Interviewer: The target is a DinB-like domain-containing protein from Chloroflexota.

Target sequence: MRKLEVLNLINEKWSQLHQAVGSIPNYIMDSPGTEGLWSTTDTLKHVAGWDEEVIEIVRTYIESGMKKEDAGAGQINDRLLKDRKDMDADHAWTHFQATHQSLISYLKSLPKHVFDSESYTGYWIGCLVPQHYKDHTQDLGTIIASL

Starting binder: RRERFERLFDRVDSIFGRFARAGRLSRDLEDAFFDLKVRLVQAAGDEELFDKKFDEAEELIDEYEEEAGQ

Here is the predicted structure of the unmutated complex.
């Protein structure tokens, strides 16, 4: 039941992040954190962007056998935020939910071996995706604590 | 190999939480740890590259763990 375990973990960690965002007052959504930390709105853009990146990484590998090049995450993050620079908080919130649904729908369509724990795709979807949501739940926790 | 990877992520979580509670969390720290995780995942399926990236990650985590304890 590896596929089901991974899908459940992704949904669990995403739901925790979704709840954390829901506890942040609307008037705080665009306020940047200290020490260069992202605002809640930018965090939503960043997470949504990575959900779409993971879809493309997995699809490209399945269709062509090509792995993502060894590139710095900072360059990717800059592009993802730049591509979404005009989204306000409401749009970022809707986008965050839509990309989660797209990711889950895509992953459900994939054969079970894509979820194997030692596979390239299994590391992306079973480790990085749920960890990424967990990390940003903690980021938002620092914002909440400063209120 | 997957278990080693998950334990490394647990260590990062612990350090991250300590910095957050101390009010020392920053964009630079988050970027460093996220980049570390992405590079490990990018190396998945190449045993030599993965082991090299894992060793580099452990060295960085050791440095931050020591810093968090001071």
């Amino acid at each position: 039941m590896r596929k089901l375990e991974v899908l459940n973990l992704i949904n669990e960690k995403w739901s925790q992040l979704h709840q954390a965002v829901g506890s942040i007052p609307n008037y705080i959504m665009d306020s940047p954190g200290t020490e260069g930390l992202w605002s809640t709105t930018d965090t939503l853009k960043h997470v949504a962007g990575w959900d779409e990146e993971v879809i493309e990484i997995v699809r490209t590998y399945i269709e062509s056998g090509m792995k993502k090049e060894d590139a710095g995450a900072g360059q990717i993050n800059d592009r993802l935020l730049k591509d979404r620079k005009d989204m306000d908080a409401d749009h970022a919130w809707t986008h965050f939910q839509a990309t989660h649904q797209s990711l889950i729908s895509y992953l459900k369509s994939l054969p079970k071996h894509v979820f194997d724990s030692e596979s390239y795709t299994g590391y992306w979807i079973g480790c990085l995706v749920p960890q990424h949501y967990k990390d940003h739940t903690q980021d938002l926790g620092t914002i909440i604590a400063s209120l | 190999r997957r278990e080693r990877f998950e334990r490394l992520f647990d260590r990062v979580d612990s350090i991250f939480g300590r910095f957050a509670r101390a009010g020392r969390l920053s964009r630079d720290l988050e970027d460093a740890f996220f980049d570390l995780k992405v590079r490990l995942v990018q190396a998945a399926g190449d045993e030599e590259l993965f082991d090299k990236k894992f060793d580099e990650a452990e060295e960085l985590i050791d440095e931050y763990e020591e810093e968090a304890g001071q």

All structures and effects on binding described here are predicted by a model, not measured in a laboratory.

The first mutant changes the binder's R to I at position 2, S to K at position 26 and R to K at position 27. How does it fare?

Designer: It ranks about level with the start, which remains the baseline. In helix 1, I2 sheds the arginine's side-chain hydrogen bonds and its nearness to the target's like-charged R2, but still rests against target S117, Y123 and C127. The two lysines lie along the target loop from E35 to W38.

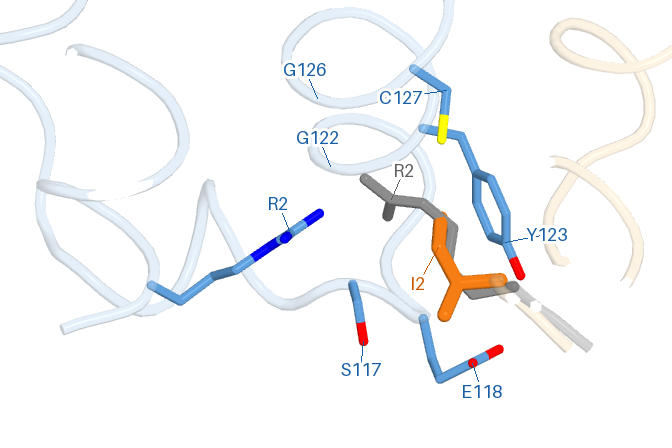
R to I at position 2, with the old side chain gray, the new one orange and target residues, including S117, Y123 and C127, blue. Here and below, any dashes link polar atoms that lie close in one sampled model; a bond that most other predictions lack is treated as absent in the text.

Interviewer: What about V to W at position 41, in helix 2?

Designer: That ranks far worse and is dropped. Valine sits against target Y123 and W124. Tryptophan reaches target Y120 and L128 but loses W124, while binder R2 gives up contacts with target S117 and E118. The large ring probably forces the binder to sit differently.

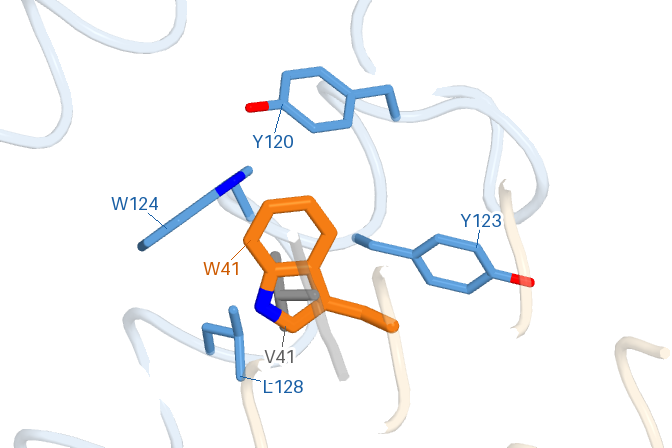
V to W at position 41, with target Y120, Y123, W124 and L128.

Interviewer: And F to I at position 16 with A to W at position 20, both in helix 1?

Designer: The pair is predicted to be tolerated, without gain, so the baseline stays. I16 loses the phenylalanine's contact with target Q138, while W20 settles against target T142. The two effects may cancel.

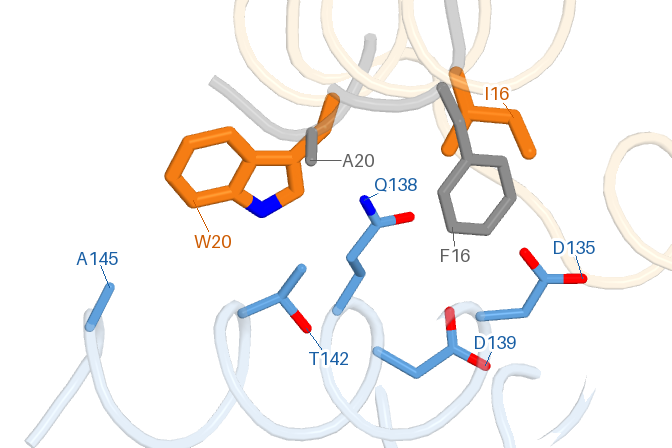
F to I at position 16 and A to W at position 20, with target Q138 and T142.

Interviewer: What does G to S at position 17 do?

Designer: It ranks better and becomes the baseline. The contacts don't explain why: both residues only graze target Q138, and binder F16 loosens its contact there. Serine may steady helix 1, since glycine's flexibility tends to destabilize helices.

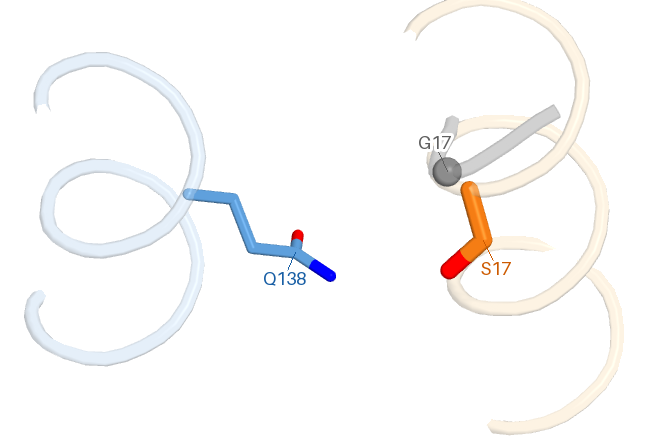
G to S at position 17, beside target Q138.

Interviewer: Also in helix 1, what of F to Y at position 5, F to Q at position 9 and S to Y at position 17?

Designer: The ranking hardly moves, and none is kept. Y5 meets target Y123 and C127 as phenylalanine does. Q9 holds target Q131 but loses C127, and Y17 finds no lasting partner.

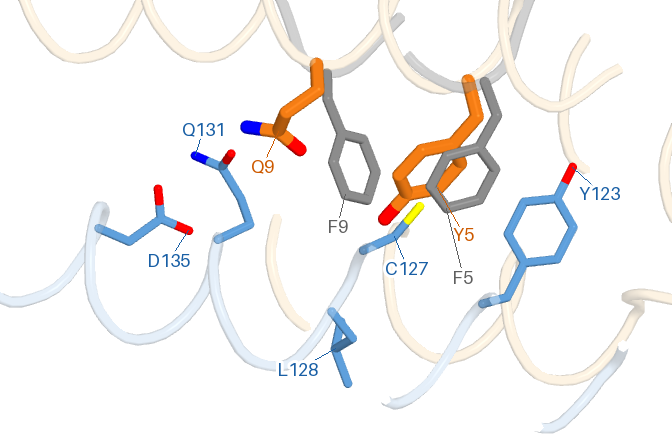
F to Y at position 5 and F to Q at position 9, with target Y123, C127 and Q131.

Interviewer: How about F to Y at position 16?

Designer: This mutant is expected to be a stronger binder and is carried forward. Where phenylalanine only brushes target Q138, tyrosine lies against target D135 and Q138, hydrogen-bonding to the D135 backbone and to D139. Its hydroxyl probably suits this acidic patch by supplying a donor that phenylalanine lacks. Binder S17 also gains a hydrogen bond to target Q138.

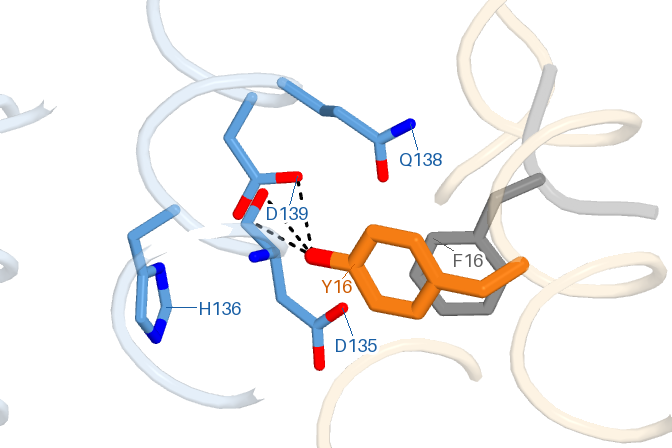
F to Y at position 16, with target D135, Q138 and D139.

Interviewer: In helix 2, what comes of R to S at position 27 with K to R at position 37?

Designer: Together they rank higher, and both join the baseline. Their partners are unchanged: position 27 touches target W38, and position 37 meets target Q131 and forms a salt bridge with D135. Nearby, binder S26 gains contact with target E35, and binder E30 with target W38. Serine may let that loop come closer, or arginine may pair better with aspartate, but neither substitution is tested alone.

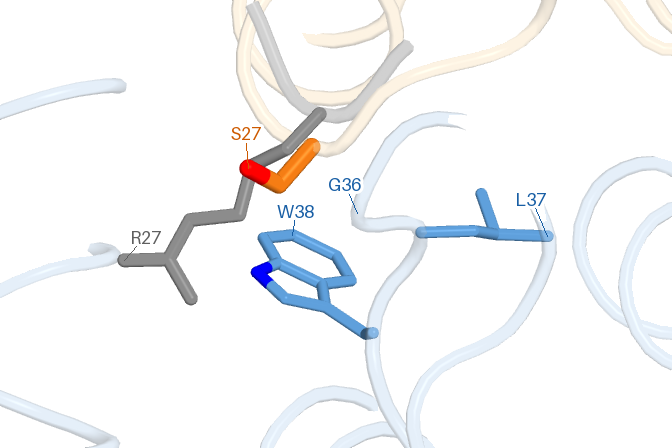
R to S at position 27, with target G36, L37 and W38.

Interviewer: Take F to W at position 9, A to V at position 20 and F to M at position 34. What happens?

Designer: The set is predicted to be advantageous, and all three are kept. W9 retains target C127 and Q131, adding contact with L128 and a hydrogen bond to Q131, which phenylalanine's ring cannot supply. V20 sits more firmly on target Q138 than alanine does. In helix 2, M34 keeps the same target neighbours: W50, A73, L128 and H132. The new contacts suggest a benefit from helix 1, though the credit can't be divided.

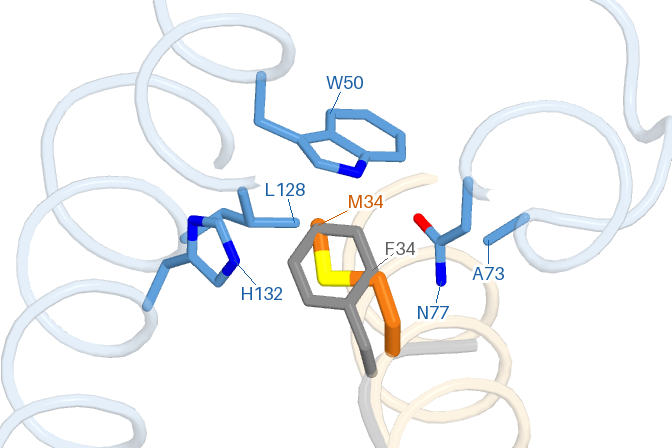
F to M at position 34, with target W50, A73, L128 and H132.

Interviewer: And F to Y at position 50, in helix 3?

Designer: It ranks much the same, leaving the baseline as it is. Neither ring has a stable contact with the target here, so the hydroxyl probably has little to offer.

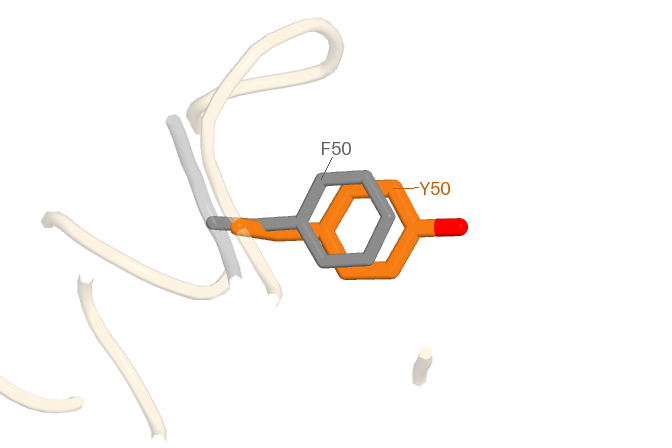
F to Y at position 50, with no target residue near enough to draw.

Interviewer: What about D to K at position 46, in the loop after helix 2?

Designer: It ranks lower and is discarded. Aspartate only skims target K67, whereas lysine forms a salt bridge with target D70, so the contacts don't account for the decline. Perhaps a negative charge better suits the surroundings of the target's K67 and K68.

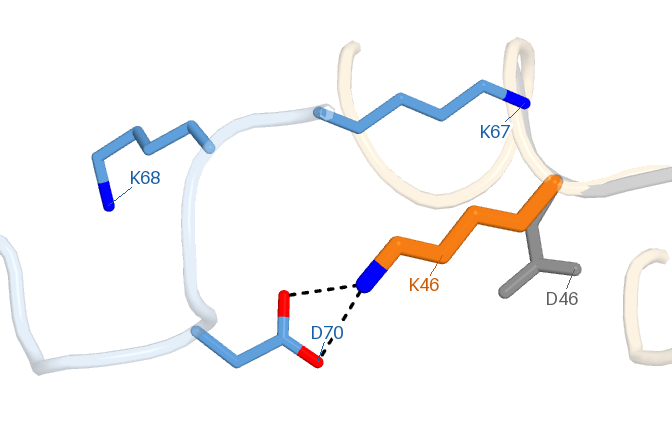
D to K at position 46, with target K67, K68 and D70.

Interviewer: How does V to I at position 41 compare?

Designer: It is predicted to be tolerated but no better, so valine stays. Both touch target Y123, W124 and L128. This hydrophobic site appears to have room for one more carbon, though not for tryptophan.

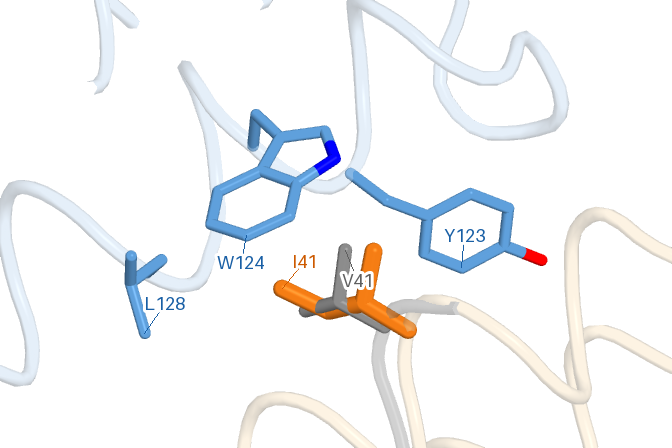
V to I at position 41, with target Y123, W124 and L128.

Interviewer: What follows from R to L at position 2, E to D at position 30 and D to P at position 31?

Designer: That mutant is expected to be a much weaker binder and is rejected. L2 loses the hydrogen bond to the backbone of target S117, the shorter D30 loses target W38, and P31 trades target G74 and a hydrogen bond to N77 for contact with W38. Proline lacks a backbone hydrogen-bond donor and could distort helix 2, making it a plausible culprit, but its effect isn't isolated.

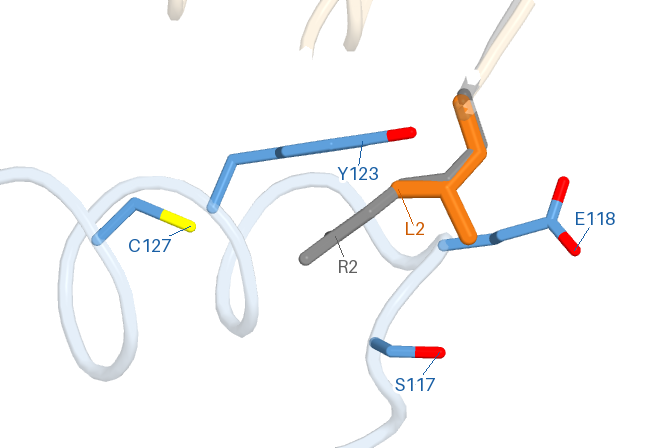
R to L at position 2, with target S117, E118 and Y123.

Interviewer: And E to S at position 30 alone?

Designer: It ranks on a par with the baseline and isn't adopted. Glutamate leans on target L37 and W38 but sits near the like-charged D139, while serine makes only faint contacts. Relief from repulsion may offset the lost packing.

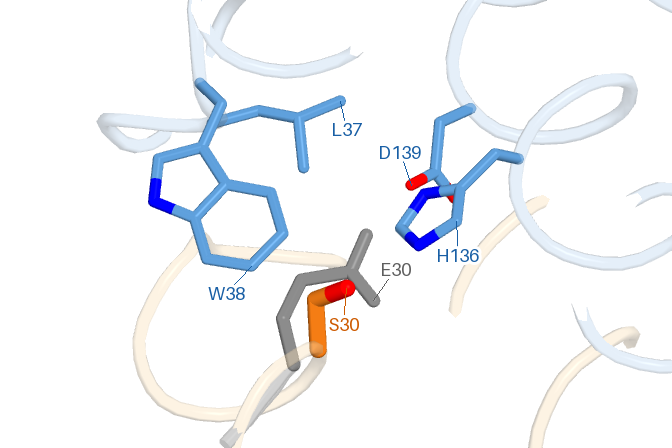
E to S at position 30, with target L37, W38, H136 and D139.

Interviewer: What does Y to N at position 16 give?

Designer: The substitution is predicted to be damaging, so tyrosine remains. Asparagine scarcely reaches target D135 and loses the hydrogen bond to D139. Polarity alone seems insufficient without the ring's length to deliver the donor.

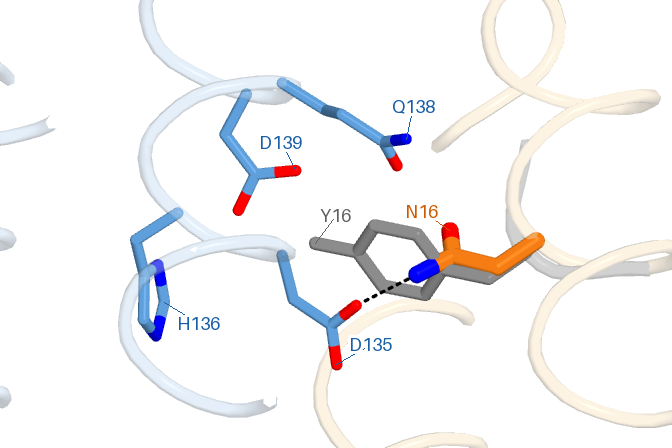
Y to N at position 16, with target D135, Q138 and D139.

Interviewer: Suppose V to I at position 41 comes with G to A at position 45, at the end of helix 2?

Designer: The ranking is essentially unchanged, and the baseline holds. I41 keeps valine's partners. A45 preserves the backbone hydrogen bond to target K67 and adds contact with Y120, but binder Q42 loses packing against target K68 and Y120, as it does with I41 alone.

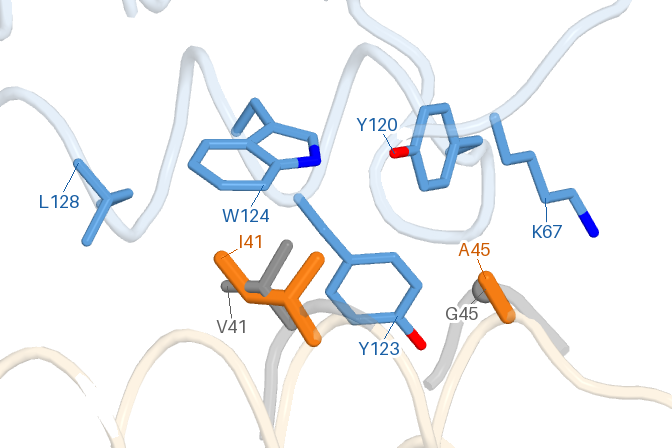
V to I at position 41 and G to A at position 45, with target K67, Y120, Y123 and W124.

Interviewer: How about R to T at position 2?

Designer: It ranks neither better nor worse, so arginine stays. Threonine exchanges the hydrogen bond to the backbone of target S117 for bonds to E118 and Y123, and removes the positive charge near the target's R2. The two arrangements seem equally acceptable.

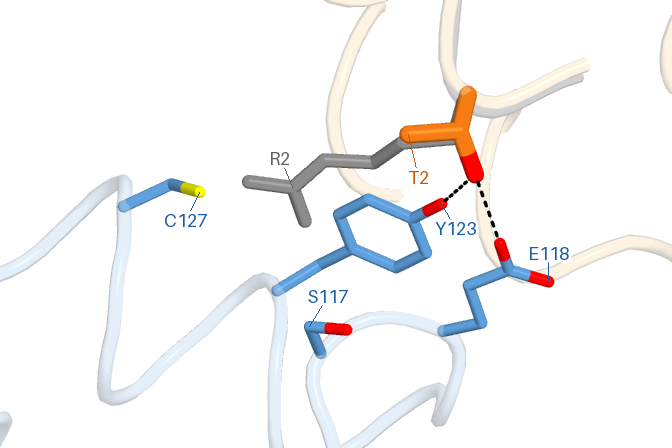
R to T at position 2, with target S117, E118 and Y123.

Interviewer: Which design is best overall?

Designer: The one carrying W9, Y16, S17, V20, S27, M34 and R37. It ranks far better than the start, and its interface is predicted with confidence.

Final sequence: RRERFERLWDRVDSIYSRFVRAGRLSSDLEDAFMDLRVRLVQAAGDEELFDKKFDEAEELIDEYEEEAGQ

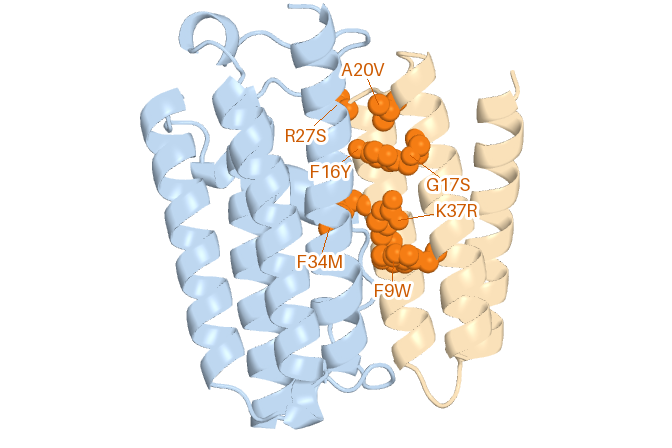
The final complex, with the target pale blue, the binder pale orange and side chains that differ from the start as orange spheres.

Interviewer: So what does this target want from a binder?

Designer: The predictions favor a hydrophobic centre with polar contacts around it. Binder F5 and W9 lay aromatic rings across target Y123, C127 and L128, while M34, V38 and V41 cover target W50, W124 and L128. Position 41 suits valine or isoleucine.

Around that centre, the best-supported choices are tyrosine at 16, reaching target D139, and serine over glycine at 17. The modelled interface also pairs binder R37 with target D135 and binder D13 with target K134, while binder Q42 hydrogen-bonds to target D70, Y120 and W124. The binder's W9, V20, S27, M34 and R37 are supported only in combination, and positions 2, 30 and 50 allow some variation.

The predictions argue against tryptophan at 41, asparagine at 16, lysine at 46 and the combination that puts proline at 31.